The target is the DRBM domain of putative protein A464R from Paramecium bursaria Chlorella virus 1.

Target sequence: NYKDRLLKHTRKVELPRPEFVSVFEKGGANPSFIVDVVINGQKISTGTGKSRKDAEQNASKIALHTMGV

Starting minibinder: MSERVKKLVKKSEEIKDKIAKATSVEEALKLLKEVFEALSEAEIPSDAFDEAFDILTEGEYLAQVNPKKAVPIYKKYLTKAINIIIEGLKKQ

Computed backbone of the complex, before any changes:
Amino acid sequence: NYKDRLLKHTRKVELPRPEFVSVFEKGGANPSFIVDVVINGQKISTGTGKSRKDAEQNASKIALHTMGV
Amino acid sequence: MSERVKKLVKKSEEIKDKIAKATSVEEALKLLKEVFEALSEAEIPSDAFDEAFDILTEGEYLAQVNPKKAVPIYKKYLTKAINIIIEGLKKQ
Repeated sequence: NYKDRLLKHTRKVELPRPEFVSVFEKGGANPSFIVDVVINGQKISTGTGKSRKDAEQNASKIALHTMGV
Repeated sequence: MSERVKKLVKKSEEIKDKIAKATSVEEALKLLKEVFEALSEAEIPSDAFDEAFDILTEGEYLAQVNPKKAVPIYKKYLTKAINIIIEGLKKQ
């Protein structure tokens, strides 16, 4: 679970808890969600998915990559 | 073709032109959002929706993990996705 890994990593290195900021949400038959990961007020990554959870997972995956984790 | 669909085609063609002219990551990110919005509004068949969605998700990932190539990656993937949207809209 990439979101769990991101949350654990930020606690380990004493960074503030990541914020998951919704950029776009559309429900219904063809849903789309876009979420930014923000740490310390800085946008670290953007992720998309067919649910809020999927978008958060993809954003977390990219954030971990960016952080070298 | 309904008036709603005609407006969506026009909007999507304008987005396609903006993608072709984009030169910065900031522009590409705004266009990524615009293409997702167009995809969600288009109400195209689910297989075309899934194809466009997967293309956008792949482009977003690749651009972020290859920042030196971000603009050309975005332009390639956004163009592919918006073309699927336009094609799907015109079949309605």

Every structure and every effect on binding here is computed, not measured in a laboratory.

## Variant 1: Tyr61→Glu and Val65→Glu

We begin on the binder's third helix, where Tyr61 rests on target Ile62 and Val65 on target His65. Carrying glutamate at both positions, the binder forms a predicted interaction weaker than that of its parent, the starting design. No reliable pose emerges. Charge probably suits these packing contacts poorly, though we cannot separate the mutations.

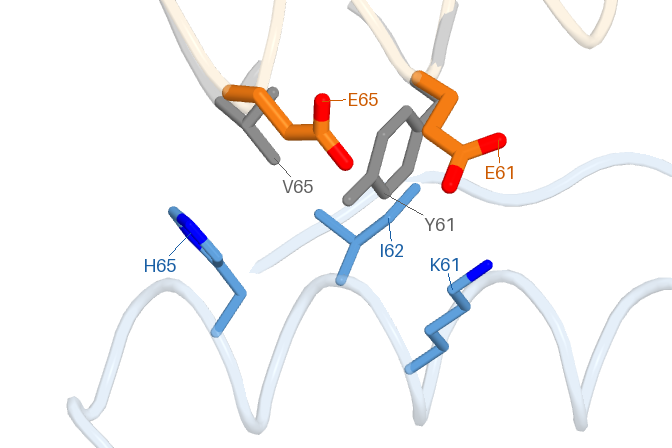
Tyr61→Glu and Val65→Glu overlaid on the parent's pose, with old side chains gray, new ones orange, and target Lys61, Ile62 and His65 blue. Each close-up shows one of several predicted models, with close polar atoms joined by dashes; the description keeps to bonds found in a majority of the models.

## Variant 2: Phe36→Lys

On the binder's second helix, Phe36 lies against target Ile34 and Thr48. The lysine variant's predicted affinity sinks far below the parent's. Its placement is uncertain, but the likely problem is burying a charge against a largely nonpolar patch.

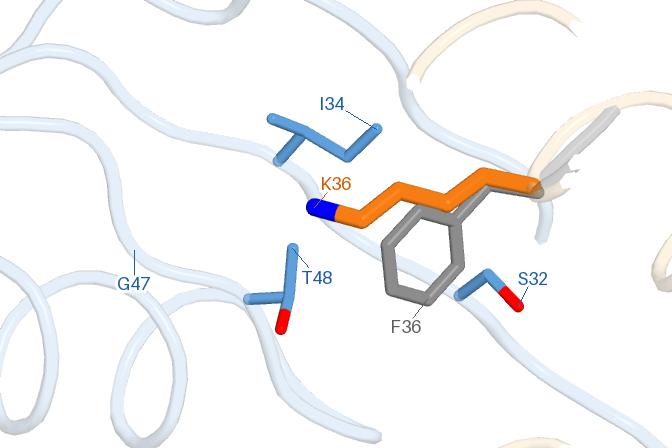
Phe36→Lys overlaid on the parent's pose, near target Ser32, Ile34, Gly47 and Thr48.

## Variant 3: Gln64→Glu

Binder Gln64 touches target Thr46 and Ile62 and hydrogen-bonds to that threonine's backbone. When glutamate is introduced, the modelled complex is weaker, with no dependable pose. Glutamine's amide can donate a hydrogen bond and a carboxylate cannot, which may explain the loss.

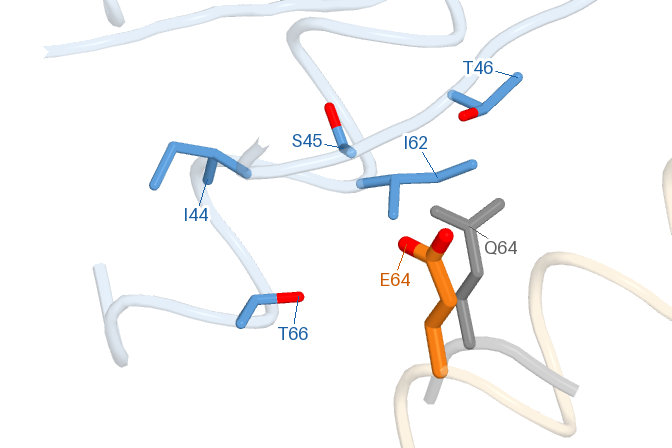
Gln64→Glu near target Ser45, Thr46 and Ile62.

## Variant 4: Phe36→Met

We return to binder Phe36, over target Ile34 and Thr48. With methionine, predicted binding improves greatly, and this becomes our parent. Met36 keeps those contacts and adds target Phe24 and Ser32. In this background, a flexible hydrophobic chain may settle more easily across the target's strands.

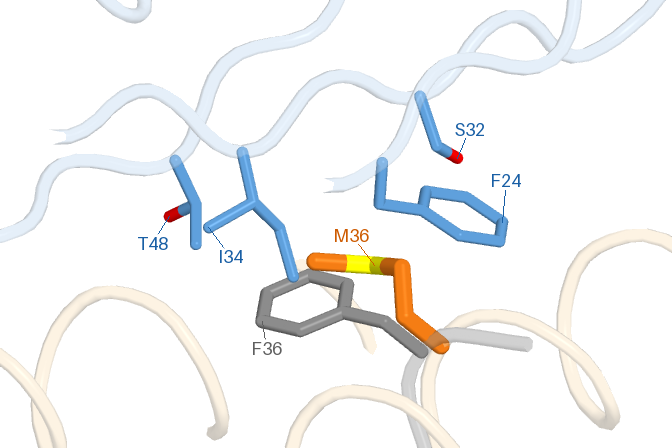
Phe36→Met with target Phe24, Ser32, Ile34 and Thr48.

## Variant 5: Phe53→Met

Phe53, on the binder's third helix, covers target Ser32, Gly49 and Lys50. Should the binder carry methionine here, its affinity is expected to rise, so we keep the mutation. Met53 has the same partners, leaving the gain unexplained, though a slimmer side chain might fit them more comfortably.

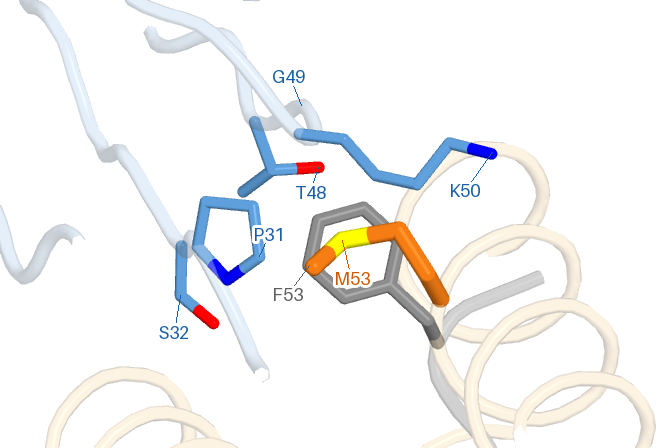
Phe53→Met with target Ser32, Gly49 and Lys50.

## Variant 6: Ile44→Leu

Ile44 sits in a binder loop without lasting target contact. It is leucine that we evaluate here, and the result is a tighter predicted binder, our next parent. Binder Leu44 and Glu43 both gain backbone hydrogen bonds to target Asn30. Leucine branches farther from the main chain, perhaps letting the loop adjust.

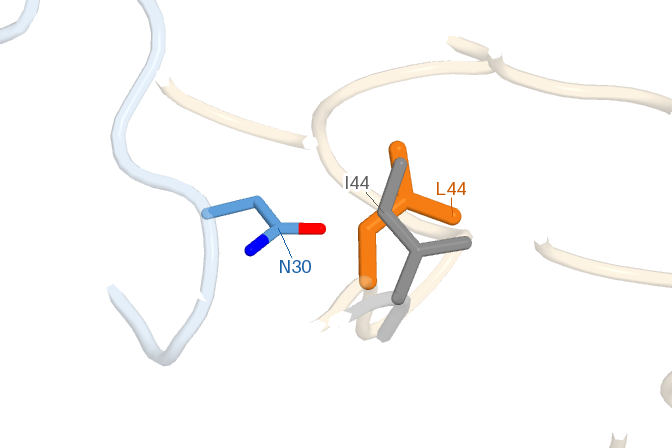
Ile44→Leu beside target Asn30.

## Variant 7: Leu29→Ser

Leu29, on the binder's second helix, only grazes target Lys43. Carrying serine, the binder forms a modelled interaction that matches the parent's, so the parent stays. Ser29 makes no persistent contact and nearby packing shifts, suggesting this peripheral position contributes little.

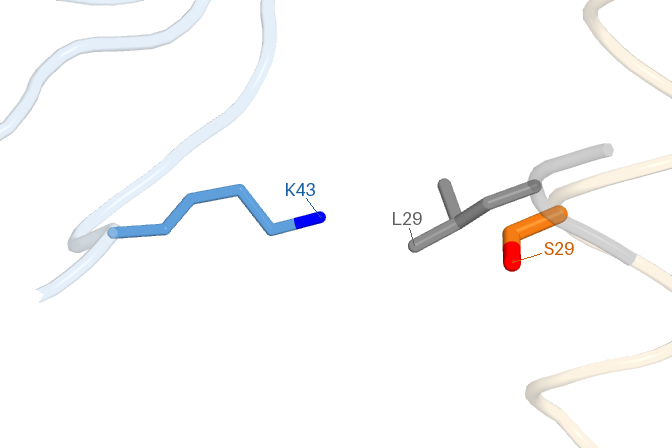
Leu29→Ser near target Lys43.

## Variant 8: Glu43→Arg and Glu60→His

Binder Glu43 makes a backbone hydrogen bond to target Asn30, while binder Glu60 lies along target Thr46 and Gly47 and hydrogen-bonds to Thr48. This variant's computed affinity drops below the parent's. Arg43 keeps the loop bond, while His60 trades the Thr48 bonds for bonding to Thr46's backbone, and binder Leu32 and Met36 lose some packing. That hints at histidine as the cause, but neither mutation is tested alone.

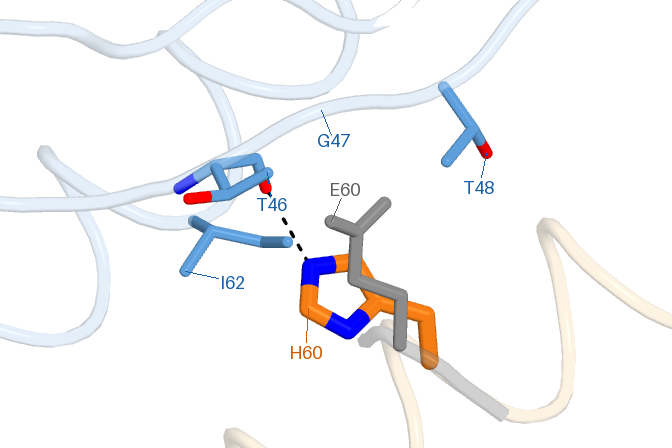
Glu60→His with target Thr46, Gly47, Thr48 and Ile62.

## Variant 9: Leu32→Met

Leu32, on the binder's second helix, meets target Ile34 and Thr48. When methionine is introduced, the complex is predicted to be about as tight, and we keep leucine. Met32 merely brushes Thr48, but binder Lys33 picks up target Ile34 and binder Glu60 settles against target Thr48, perhaps compensating.

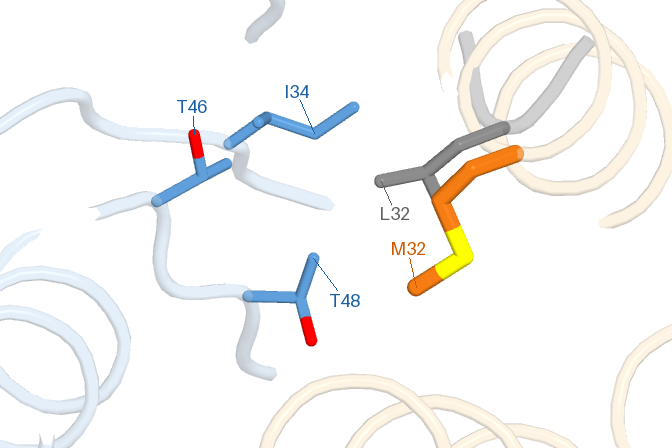
Leu32→Met with target Ile34, Thr46 and Thr48.

## Variant 10: Lys33→Leu

Next door, binder Lys33 leans on target Phe24. With leucine, predicted binding holds steady, and the parent stands. Leu33 touches the same ring, although binder Met36 loses it. Lysine's hydrocarbon stem presumably already supplies what leucine offers.

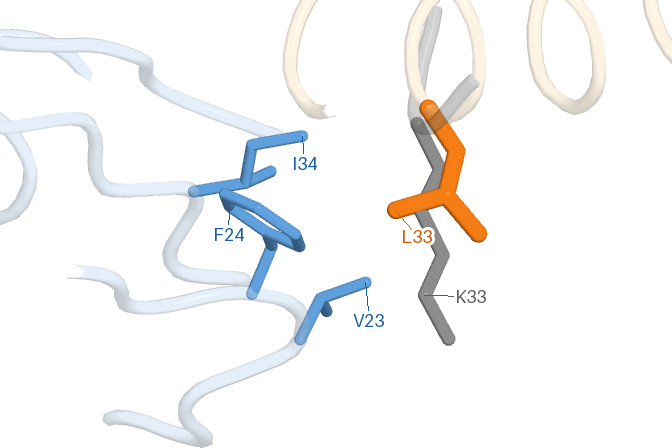
Lys33→Leu with target Val23, Phe24 and Ile34.

## Variant 11: Glu37→Lys and Glu60→Asp

Binder Glu37 contacts target Phe24, and binder Glu60 spans target Thr46 to Thr48, hydrogen-bonding to the latter. Should the binder carry both mutations, its predicted affinity will rise, so both go forward. Lys37 still meets Phe24, while the shorter Asp60 gives up the hydrogen bonds and only skims the target. These contacts neither explain the gain nor tell us which mutation matters.

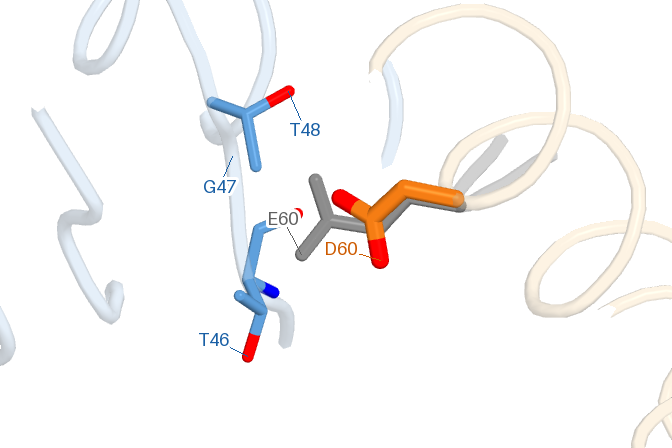
Glu60→Asp with target Thr46, Gly47 and Thr48.

## Variant 12: Pro67→Ala

Pro67 occupies a binder loop with no sustained target contact. It is alanine that we test, and the result is predicted to bind as tightly as the parent, which we retain. Ala67 also stays clear of the target, and the loop apparently tolerates losing proline's rigidity.

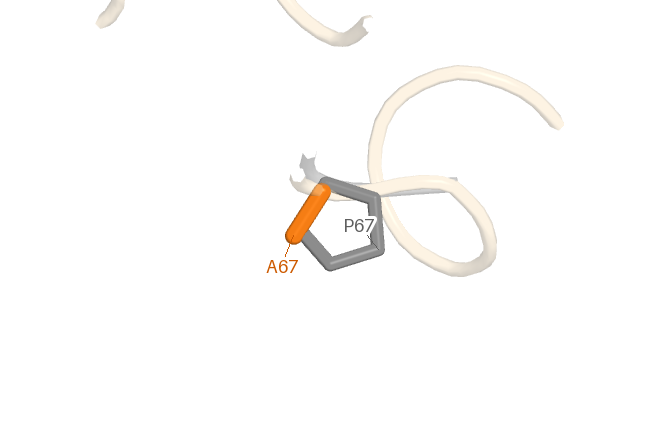
Pro67→Ala, with no target residue near enough to show.

## Variant 13: Asp50→Asn

Asp50, on the binder's third helix, forms a salt bridge with target Lys50. Carrying asparagine, the binder forms a predicted interaction on par with the parent's, so aspartate stays. Asn50 hydrogen-bonds to that lysine, and binder Met36 regains target Phe24. A neutral polar partner seems sufficient.

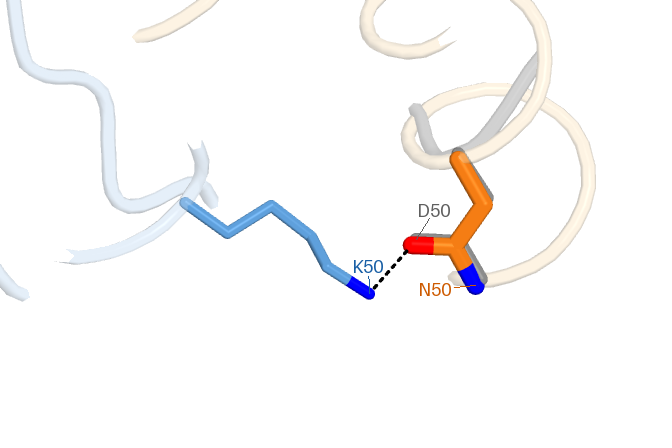
Asp50→Asn beside target Lys50.

## Variant 14: Phe49→Tyr

Binder Phe49 nestles against target loop residues Asn30, Pro31 and Lys50. The tyrosine variant's affinity is expected to stay level, leaving the parent in place. Tyr49 preserves this packing and adds a hydrogen bond to Pro31's backbone, which may only repay the cost of taking its hydroxyl out of water.

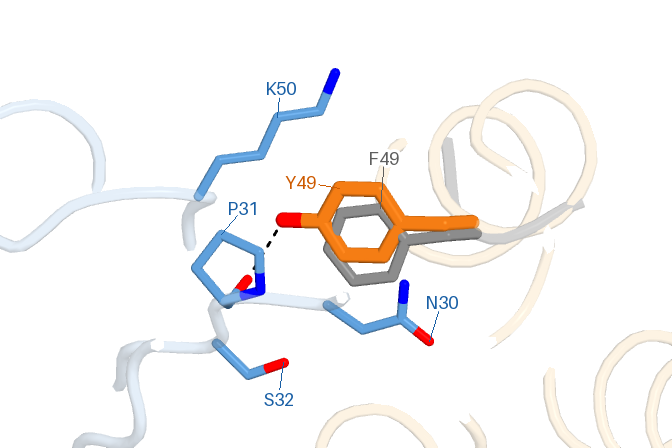
Phe49→Tyr with target Asn30, Pro31, Ser32 and Lys50.

## Variant 15: Ala42→Val and Asp50→Ala

Ala42, ending the binder's second helix, just reaches target Asn30, while binder Asp50 pairs with target Lys50. When both mutations are introduced, the modelled complex is far weaker. The salt bridge disappears, Val42 makes no lasting contact, and binder Glu43 loses its backbone bond to Asn30. Leaving the lysine unpartnered, crowding the loop with valine, or both could be responsible.

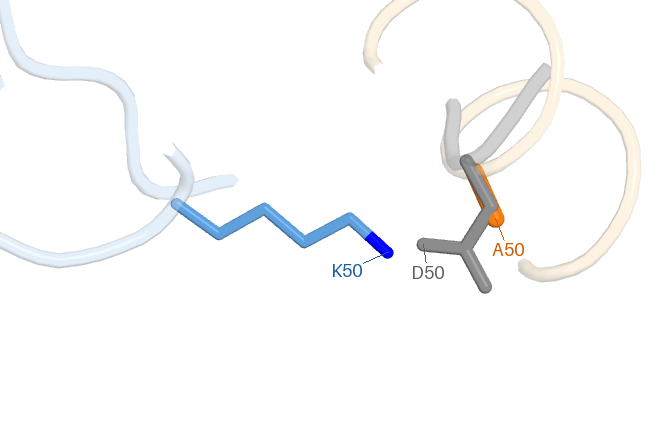
Asp50→Ala beside target Lys50.

## Variant 16: Met36→Phe

Binder Met36 now lies across target Ser32, Phe33, Ile34 and Thr48. With phenylalanine restored, computed binding holds steady, and we keep methionine. The ring contacts target Ile34 and Thr48 as it originally did, but also Phe24 and Ser32. Methionine's earlier advantage therefore seems to depend on the surrounding sequence.

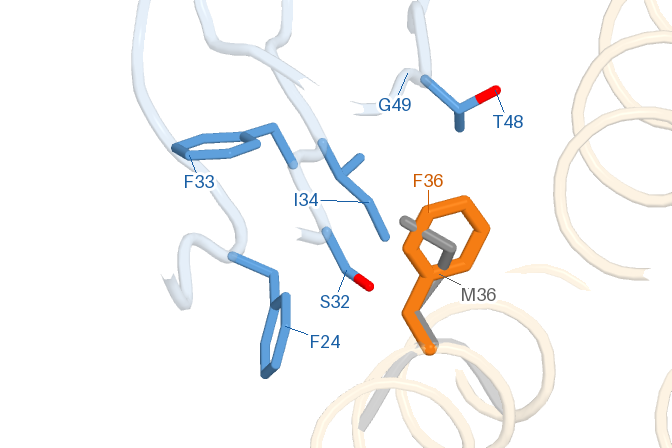
Met36→Phe with target Phe24, Ser32, Phe33, Ile34 and Thr48.

## Variant 17: Lys37→Glu

Binder Lys37 rests on target Phe24. Should the binder carry glutamate again, its predicted affinity will hold steady, so the parent remains. Glu37 touches the same ring, suggesting that charge matters little here. Because Asp60 is still present, this points to Glu60→Asp as the source of variant 11's gain.

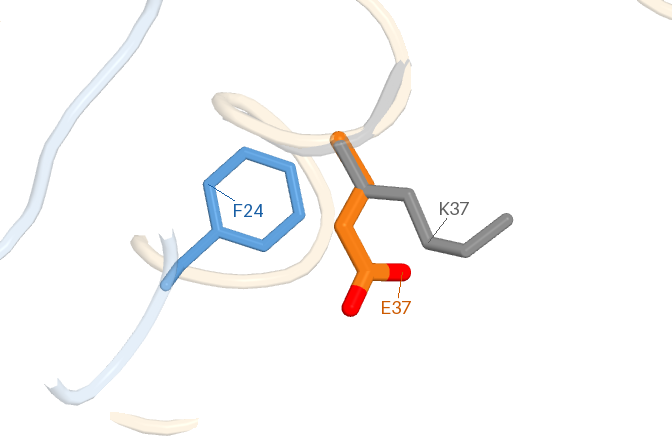
Lys37→Glu beside target Phe24.

## Variant 18: Gln64→Glu

Binder Gln64 still contacts target Thr46 and Ile62, hydrogen-bonding to the threonine's backbone. It is glutamate that we evaluate again, and the result is a far looser predicted binder than the parent. No trustworthy pose is found. Seeing a loss in both backgrounds strengthens the inference that this site wants a neutral hydrogen-bond donor.

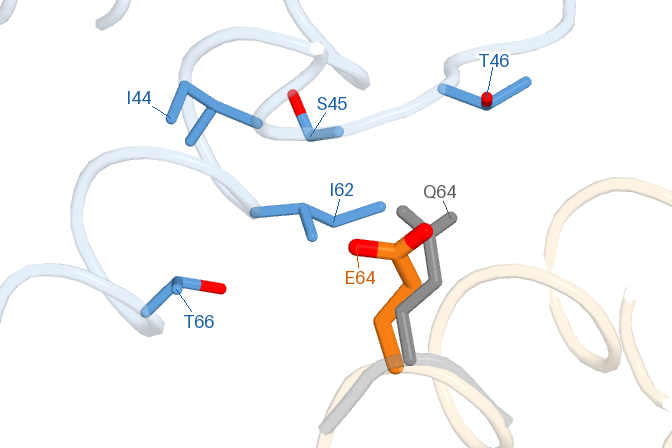
Gln64→Glu overlaid on the parent's pose, near target Ser45, Thr46 and Ile62.

## What the predictions favor

Our best design is variant 11, carrying Phe36→Met, Glu37→Lys, Ile44→Leu, Phe53→Met and Glu60→Asp. It is predicted to bind far better than the start, through a confidently modelled interface.

Final sequence: MSERVKKLVKKSEEIKDKIAKATSVEEALKLLKEVMKALSEAELPSDAFDEAMDILTEGDYLAQVNPKKAVPIYKKYLTKAINIIIEGLKKQ

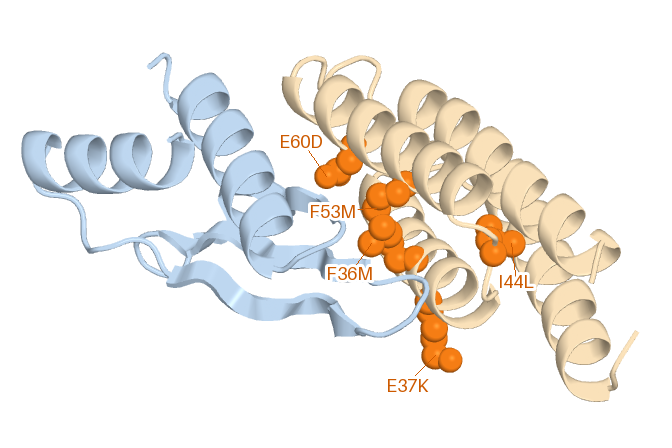
The final complex, with the target pale blue, the binder pale orange and side chains changed from the start as orange spheres.

So what does this target want? The predictions favor hydrophobic binder side chains across its strands: methionine at 53, and methionine at 36, where phenylalanine also serves in the final background. Toward the target's loops, they favor leucine at binder position 44, an aromatic ring at 49, and aspartate or asparagine at 50 to partner target Lys50.

Farther along the binder's third helix, Thr57 hydrogen-bonds to target Thr48, though we never vary it, and aspartate appears preferable to glutamate at 60 despite touching less. The predictions favor keeping binder Gln64 against the backbone of target Thr46, with binder Tyr61 and Val65 covering the target's helix. Binder positions 29, 32, 33, 37 and 67 tolerate the substitutions tried.

They argue against lysine at 36 and glutamate at 64. They also disfavor, as pairs, glutamates at 61 and 65, arginine at 43 with histidine at 60, and especially valine at 42 with alanine at 50.